The target is a ketosteroid isomerase from Actinomycetes. The site is built mostly from loops and strands, with a short stretch of helix, and it mixes aromatic side chains with glycines and charged groups. The binder is an 88-residue minibinder.

Target sequence: MSTIPAAIERFVSATNDGDTEAFVAAFTPDAYLNDWGREFHGRDGVRSWSSTDNIGVQSHFDVVSVEQPDSPGTYVVVLRVSGNGYNGTGPLTFVLQDGLIARLIISE

Starting binder: GLPKELRDTFDIEFTAKDKDGKIVPVKFILTVETDNPDISEKMLYGFGKRIVAKIIYATKKYLKEGMSLEEITKRLSNYFEVSLTLVN

Predicted complex (target, then binder):
């Protein structure tokens, strides 16, 4: 298993702890989040997504695998998600910038 | 098993282009349900609306990639663990 960057570790732990401020702080100020075509911009967008689709529905993440394709700063993390929202396993693609999450793409 | 507590049903209708650029009318019926007592009717409705948006996006994407509507229906039903029915 590859080493998981600190920002992605914070993304996972903040979700599991229900810590919205730590969750948002894992992202760059102008971050982009795309959840199956639903778009969210900046830290305010990320907070909104978390309130409707993540922490607000008590999501819990278990890391299944981490892969770094040939793109610098890009990580594909497969998470097992449980809770009162989406339940299932799928890949999340993270693009890091300056040690923070600049882009998060959720789909197959 | 556990009793079913809540369900909601959504009619989904849109058009999309397939891999050849042909306009395809698409109709689905989506049913979402939960036996979790912590989930209200409002929360289930909100969840269903977000699933509707994801289904439309994914269907447009997969049609453009050449997947049949039958394959798309089965794939999305499995991924989201919902009842999705293609309407002819």
């Amino acid at each position: 298993m590859s080493t998981i960057p600190a920002a992605i570790e914070r993304f996972v732990s903040a979700t599991n702890d229900g810590d919205t401020e730590a969750f948002v702080a894992a992202f760059t100020p102008d971050a982009y989040l795309n959840d199956w075509g639903r778009e969210f911009h900046g830290r305010d967008g990320v907070r909104s997504w978390s309130s409707t689709d993540n922490i607000g529905v008590q999501s819990h993440f278990d890391v299944v695998s981490v892969e770094q394709p040939d793109s610098p700063g890009t990580y594909v993390v497969v998470l097992r998600v449980s809770g009162n929202g989406y339940n299932g396993t799928g890949p999340l693609t993270f693009v890091l910038q300056d040690g923070l999450i600049a882009r998060l793409i959720i789909s197959e | 098993g556990l009793p079913k507590e809540l369900r909601d049903t959504f009619d989904i209708e849109f058009t999309a282009k397939d891999k050849d650029g042909k306009i395809v009318p698409v109709k689905f019926i989506l049913t979402v349900e939960t036996d979790n007592p912590d989930i209200s009717e409002k929360m289930l409705y909100g969840f269903g609306k977000r699933i509707v948006a994801k289904i439309i996006y994914a269907t447009k994407k997969y049609l453009k990639e050449g997947m049949s509507l039958e394959e798309i229906t089965k794939r999305l039903s499995n991924y989201f663990e919902v009842s999705l029915t293609l309407v002819n």

The target presents two aromatic residues, Trp36 and Tyr86, along with acidic Asp35, Asp53 and Glu108, basic Arg38 and polar Asn84. The binder meets them with two helices and a loop.

All structures and binding changes described here are computed, not measured. Each variant adds one mutation to the reference, meaning the best design so far.

## Variant 1: K54V

Binder Lys54, in the first helix, forms a salt bridge with target Asp35 and lies against Trp36 and the like-charged Arg38. The K54V variant is predicted to be a weaker binder than the reference. No reliable bound structure emerges, but valine is uncharged and short, so it presumably gives up both the salt bridge and the reach across Trp36.

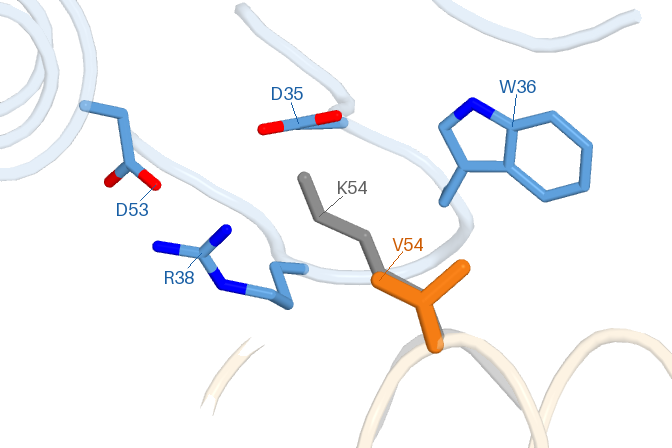
K54V, with the old side chain in gray, the new one in orange, and target Asp35, Trp36, Arg38 and Asp53 in blue. Dashes in these pictures mark polar contacts in a single prediction; the text goes by what most predictions agree on, which may be fewer bonds.

## Variant 2: Y79M

In the binder's second helix, Tyr79 rests against target Trp36, Tyr86 and Glu108. Y79M is predicted to disfavor complex formation. Methionine still touches Trp36 and Glu108 but meets Tyr86 through a backbone hydrogen bond alone. Elsewhere, binder Glu81 settles against target Asn87, and binder Lys54 loses its packing with target Arg38. A flexible chain probably fits this aromatic surface less well than a flat ring.

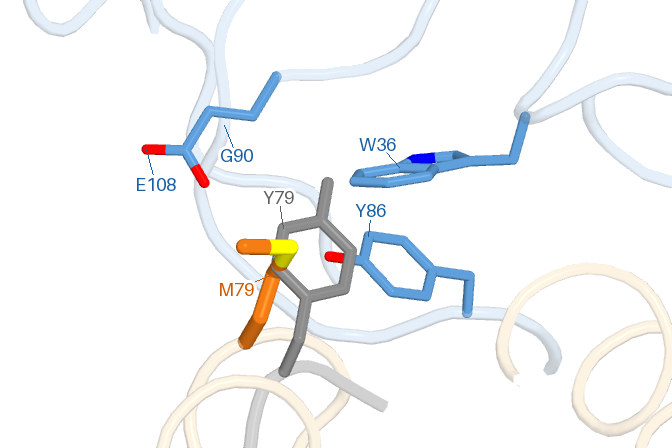
Y79M beside target Trp36, Tyr86 and Glu108.

## Variant 3: K54L

Leucine now replaces binder Lys54, the partner of target Asp35 and neighbor of Trp36 and Arg38. Put simply, K54L is expected to make the binder stick far less tightly. The complex cannot be modelled with confidence. Leucine is longer than valine yet fares worse, suggesting that extra hydrocarbon cannot stand in for the charge.

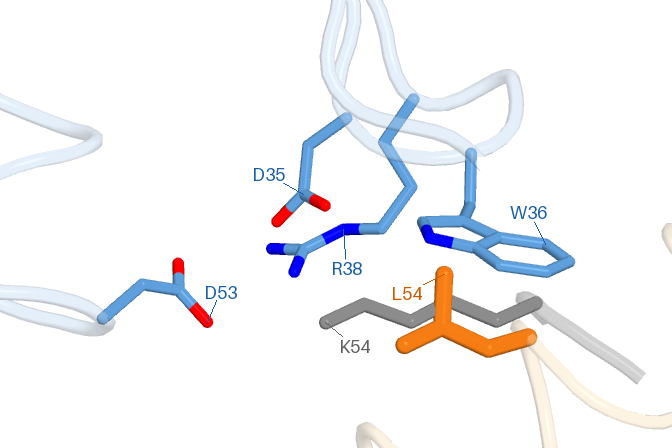
K54L with target Asp35, Trp36, Arg38 and Asp53.

## Variant 4: N36I

Asn36, in a binder loop, makes a hydrogen bond to target Asn84. The N36I variant is predicted to bind much less tightly than the reference. Its placement on the target is uncertain. Isoleucine's side chain cannot form hydrogen bonds, so the likely cost is leaving the target's amide without its partner.

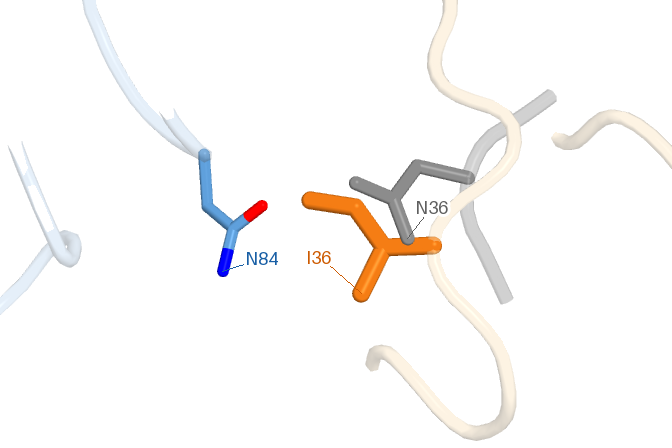
N36I next to target Asn84.

## Variant 5: F80V

Binder Phe80, in the second helix, contacts both Trp36 and Tyr86 of the target. In the F80V variant, the modelled interaction is greatly weakened. There is no trustworthy structure to inspect, though valine is probably too small to span the two rings.

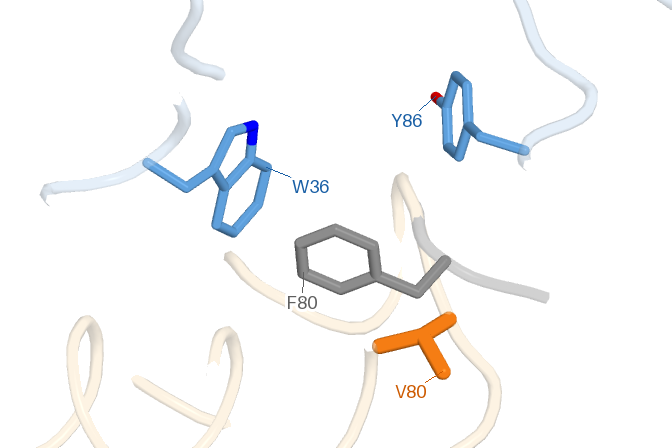
F80V with target Trp36 and Tyr86.

## Variant 6: F80D

This mutation puts aspartate where binder Phe80 meets target Trp36 and Tyr86. With F80D introduced, predicted affinity falls sharply. Again the binding arrangement is unresolved. Aspartate, like valine, lacks the ring, and burying its charge against aromatic side chains would likely carry a cost of its own.

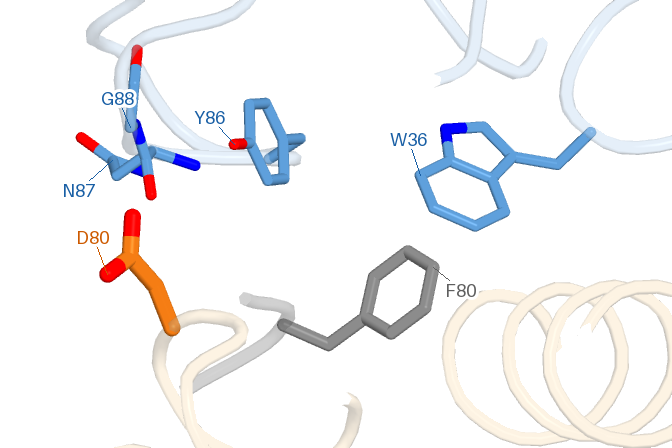
F80D laid onto the earlier design's pose, near target Trp36, Tyr86 and Asn87.

## Variant 7: E81N

Glu81, in a binder loop just past the second helix, only grazes target Asn87. The E81N variant is computed to be a stronger binder and becomes the reference. Asparagine makes equally little contact, while binder Arg75 now nestles against its salt-bridge partner, target Glu108. Removing a negative charge may help at an acidic site, but the local contacts do not explain the gain.

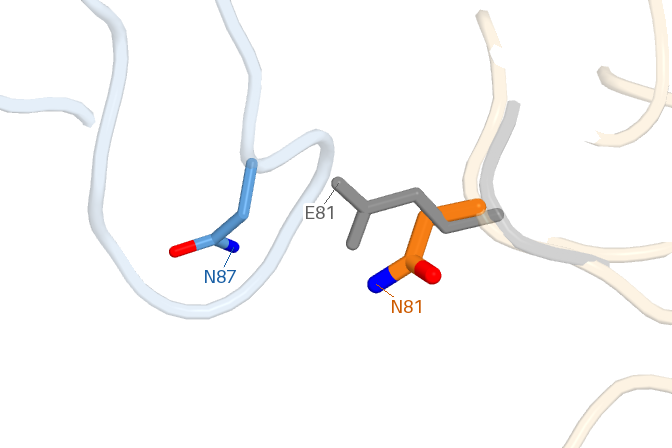
E81N beside target Asn87.

## Variant 8: K54L with Asn81

With E81N in place, leucine again replaces binder Lys54, which still pairs with target Asp35 and touches Trp36 and Arg38. K54L is predicted to strongly disfavor complex formation. As before, no dependable structure results, consistent with the lysine's charge and reach mattering in both backgrounds.

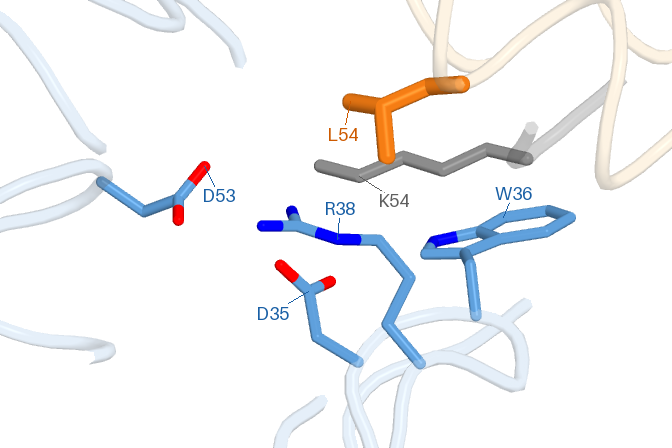
K54L among target Asp35, Trp36, Arg38 and Asp53.

## Variant 9: Y79L

In the reference, binder Tyr79 contacts target Trp36, Tyr86 and Glu108 and has a backbone hydrogen bond to Tyr86. Y79L is expected to make the binder stick less tightly. Leucine keeps only the Trp36 contact. Binder Arg75, Leu76 and Phe80 also lose packing with target Glu108, Trp36 and Tyr86, respectively, although binder Ala53 gains contact with target Arg38. Taken with Y79M, this suggests that tyrosine's broad ring helps seat the second helix.

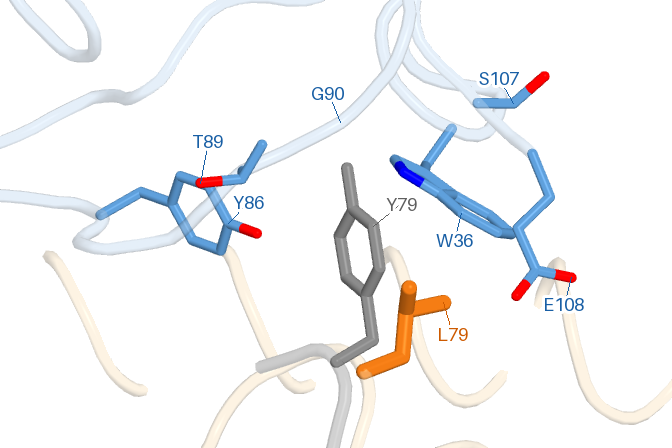
Y79L with target residues including Trp36, Tyr86 and Glu108.

## Variant 10: A58F

Ala58, in the binder's first helix, sits against target Trp36. The A58F variant is predicted to bind far less tightly than the reference. It cannot be placed convincingly on the target. Where a methyl group already reaches the tryptophan, a phenyl ring probably has no room.

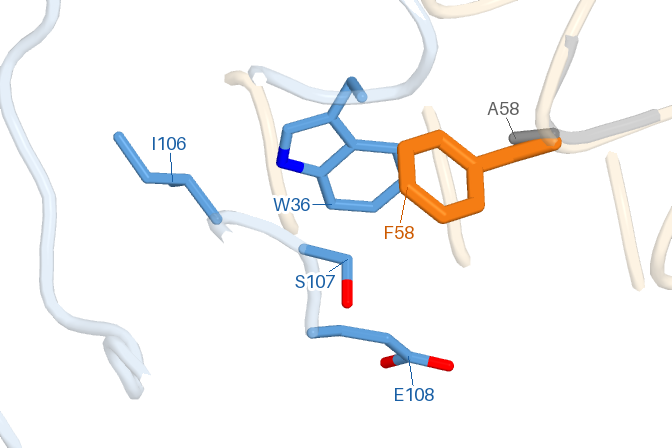
A58F laid onto the earlier design's pose, with target Trp36, Ile106, Ser107 and Glu108.

## Variant 11: I39V

Binder loop residue Ile39 leans on target Asn84. In the I39V variant, the computed interaction is strengthened, so the mutation joins E81N in the reference. Valine keeps the Asn84 contact, and the first helix gains others: binder Phe47 with target Tyr86, and binder Ala53 with target Arg38. Trimming one carbon may let that helix settle closer.

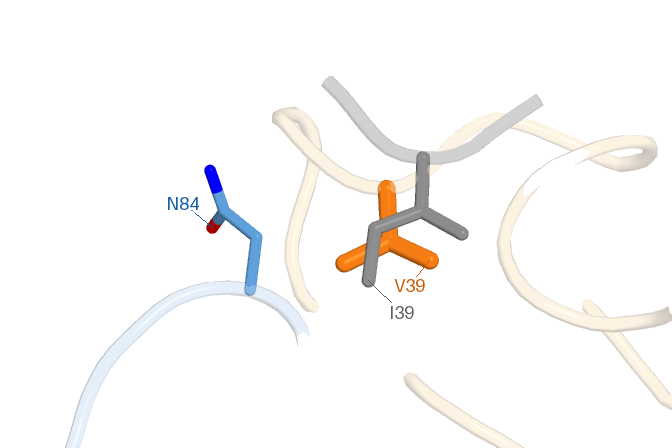
I39V next to target Asn84.

## Variant 12: M43H

In this reference, Met43 of the binder's first helix also touches target Asn84. With M43H introduced, predicted affinity drops steeply. Histidine makes no consistent contact with the target, and binder Tyr62 loses its packing against target Glu108. A rigid, polar ring seems unable to follow methionine's flexible path to Asn84.

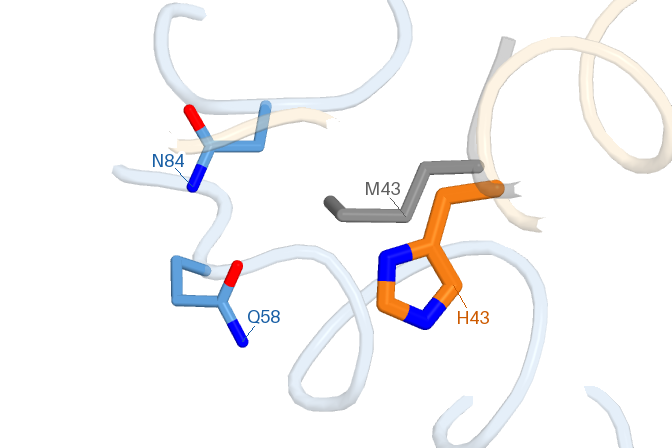
M43H with target Gln58 and Asn84.

## Variant 13: M43L

Here leucine replaces binder Met43 at its contact with target Asn84. The M43L variant is predicted to be a weaker binder than the reference. Leucine retains that contact, which may be why it costs less than histidine, but the packing between binder Tyr62 and target Glu108 is again lost. An unbranched chain may simply fit better here.

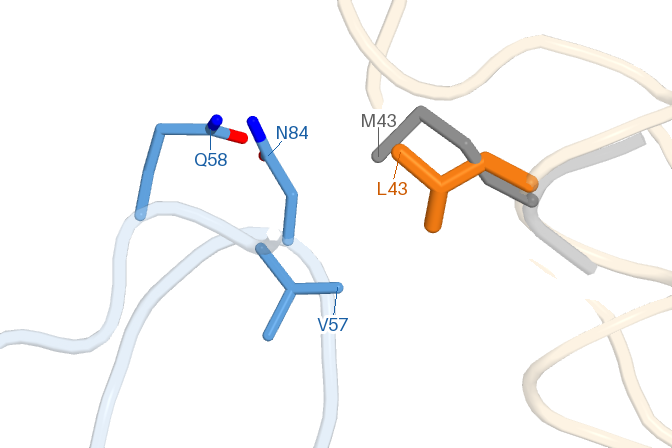
M43L with target Val57, Gln58 and Asn84.

## Variant 14: R50Q

Binder Arg50, in the first helix, forms a salt bridge with target Asp53 and a hydrogen bond to the backbone of target Thr52, while lying against target Arg38. R50Q is expected to disfavor complex formation. Glutamine keeps only the hydrogen bond. The salt bridge and packing apparently outweigh any repulsion between the two arginines.

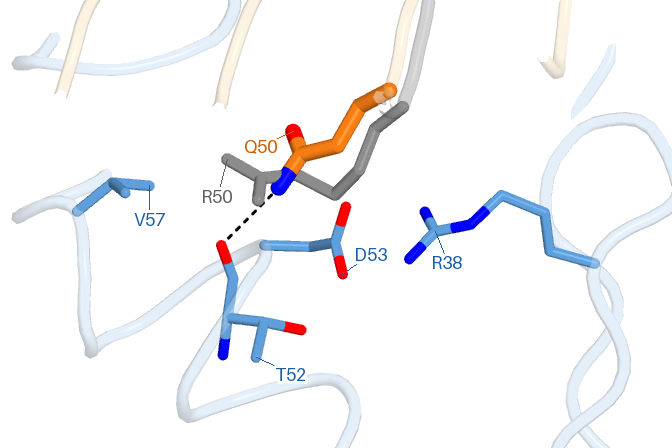
R50Q near target Arg38, Thr52 and Asp53.

## Variant 15: F47W

Phe47, in the binder's first helix, covers target Gly85 and Tyr86. F47W is predicted to make the binder stick much less tightly. Tryptophan touches the same residues, but binder Ala53 and Tyr62 lose their packing with target Arg38 and Glu108, respectively. The larger ring may nudge the helix out of position.

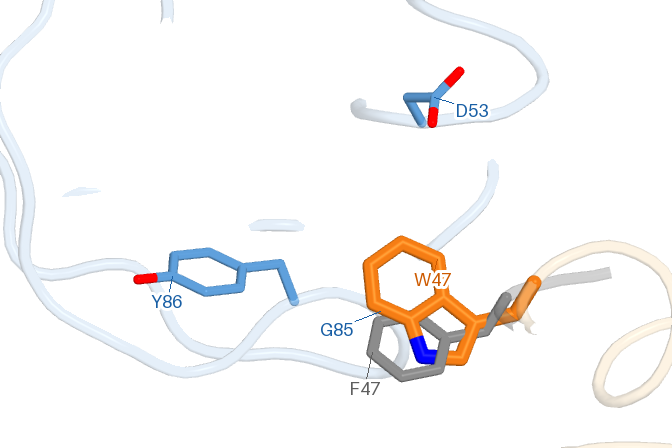
F47W with target Asp53, Gly85 and Tyr86.

## Variant 16: A58G

This mutation removes the methyl group of binder Ala58, which rests on target Trp36. The A58G variant is predicted to bind more tightly than the reference and is carried forward. Glycine scarcely brushes Trp36, while binder Lys54 gains a salt bridge to target Asp53. Binder Tyr62 and Arg75 lose packing with target Glu108, so those contacts appear dispensable. Read alongside A58F, the result suggests that the helix benefits from clearance over Trp36.

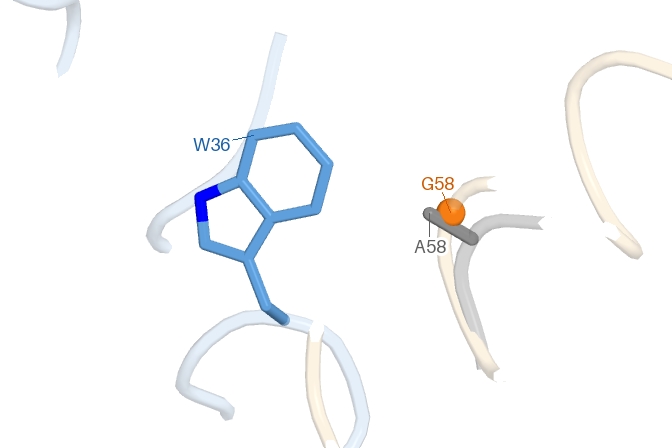
A58G beside target Trp36.

## What this target wants

The best design combines I39V, A58G and E81N, and its predicted binding is far better than that of the starting binder, with a confidently modelled interface.

Final binder: GLPKELRDTFDIEFTAKDKDGKIVPVKFILTVETDNPDVSEKMLYGFGKRIVAKIIYGTKKYLKEGMSLEEITKRLSNYFNVSLTLVN

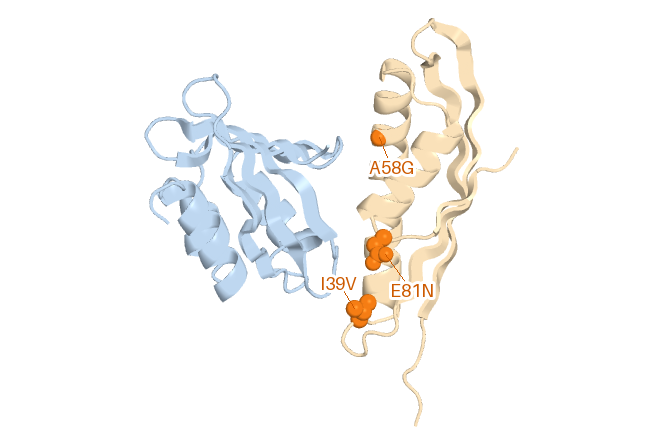
The final complex, with the target in pale blue, the binder in pale orange and the side chains that differ from the start as orange spheres.

The predictions favor aromatic rings at binder positions 79 and 80, against target Trp36 and Tyr86, and phenylalanine over tryptophan at binder position 47. They also favor long, positive side chains at binder positions 50 and 54, within reach of target Asp53 and Asp35. Around target Asn84, the preferred binder residues are a hydrogen-bonding Asn36, a compact Val39 and a flexible Met43.

At binder position 58 the predictions favor as little bulk as possible, and at 81, neutral asparagine over glutamate. The changes to avoid are trading salt bridges or hydrogen bonds for hydrocarbon, replacing the second helix's contact rings with aliphatic or acidic side chains, and adding bulk where the first helix already meets the target.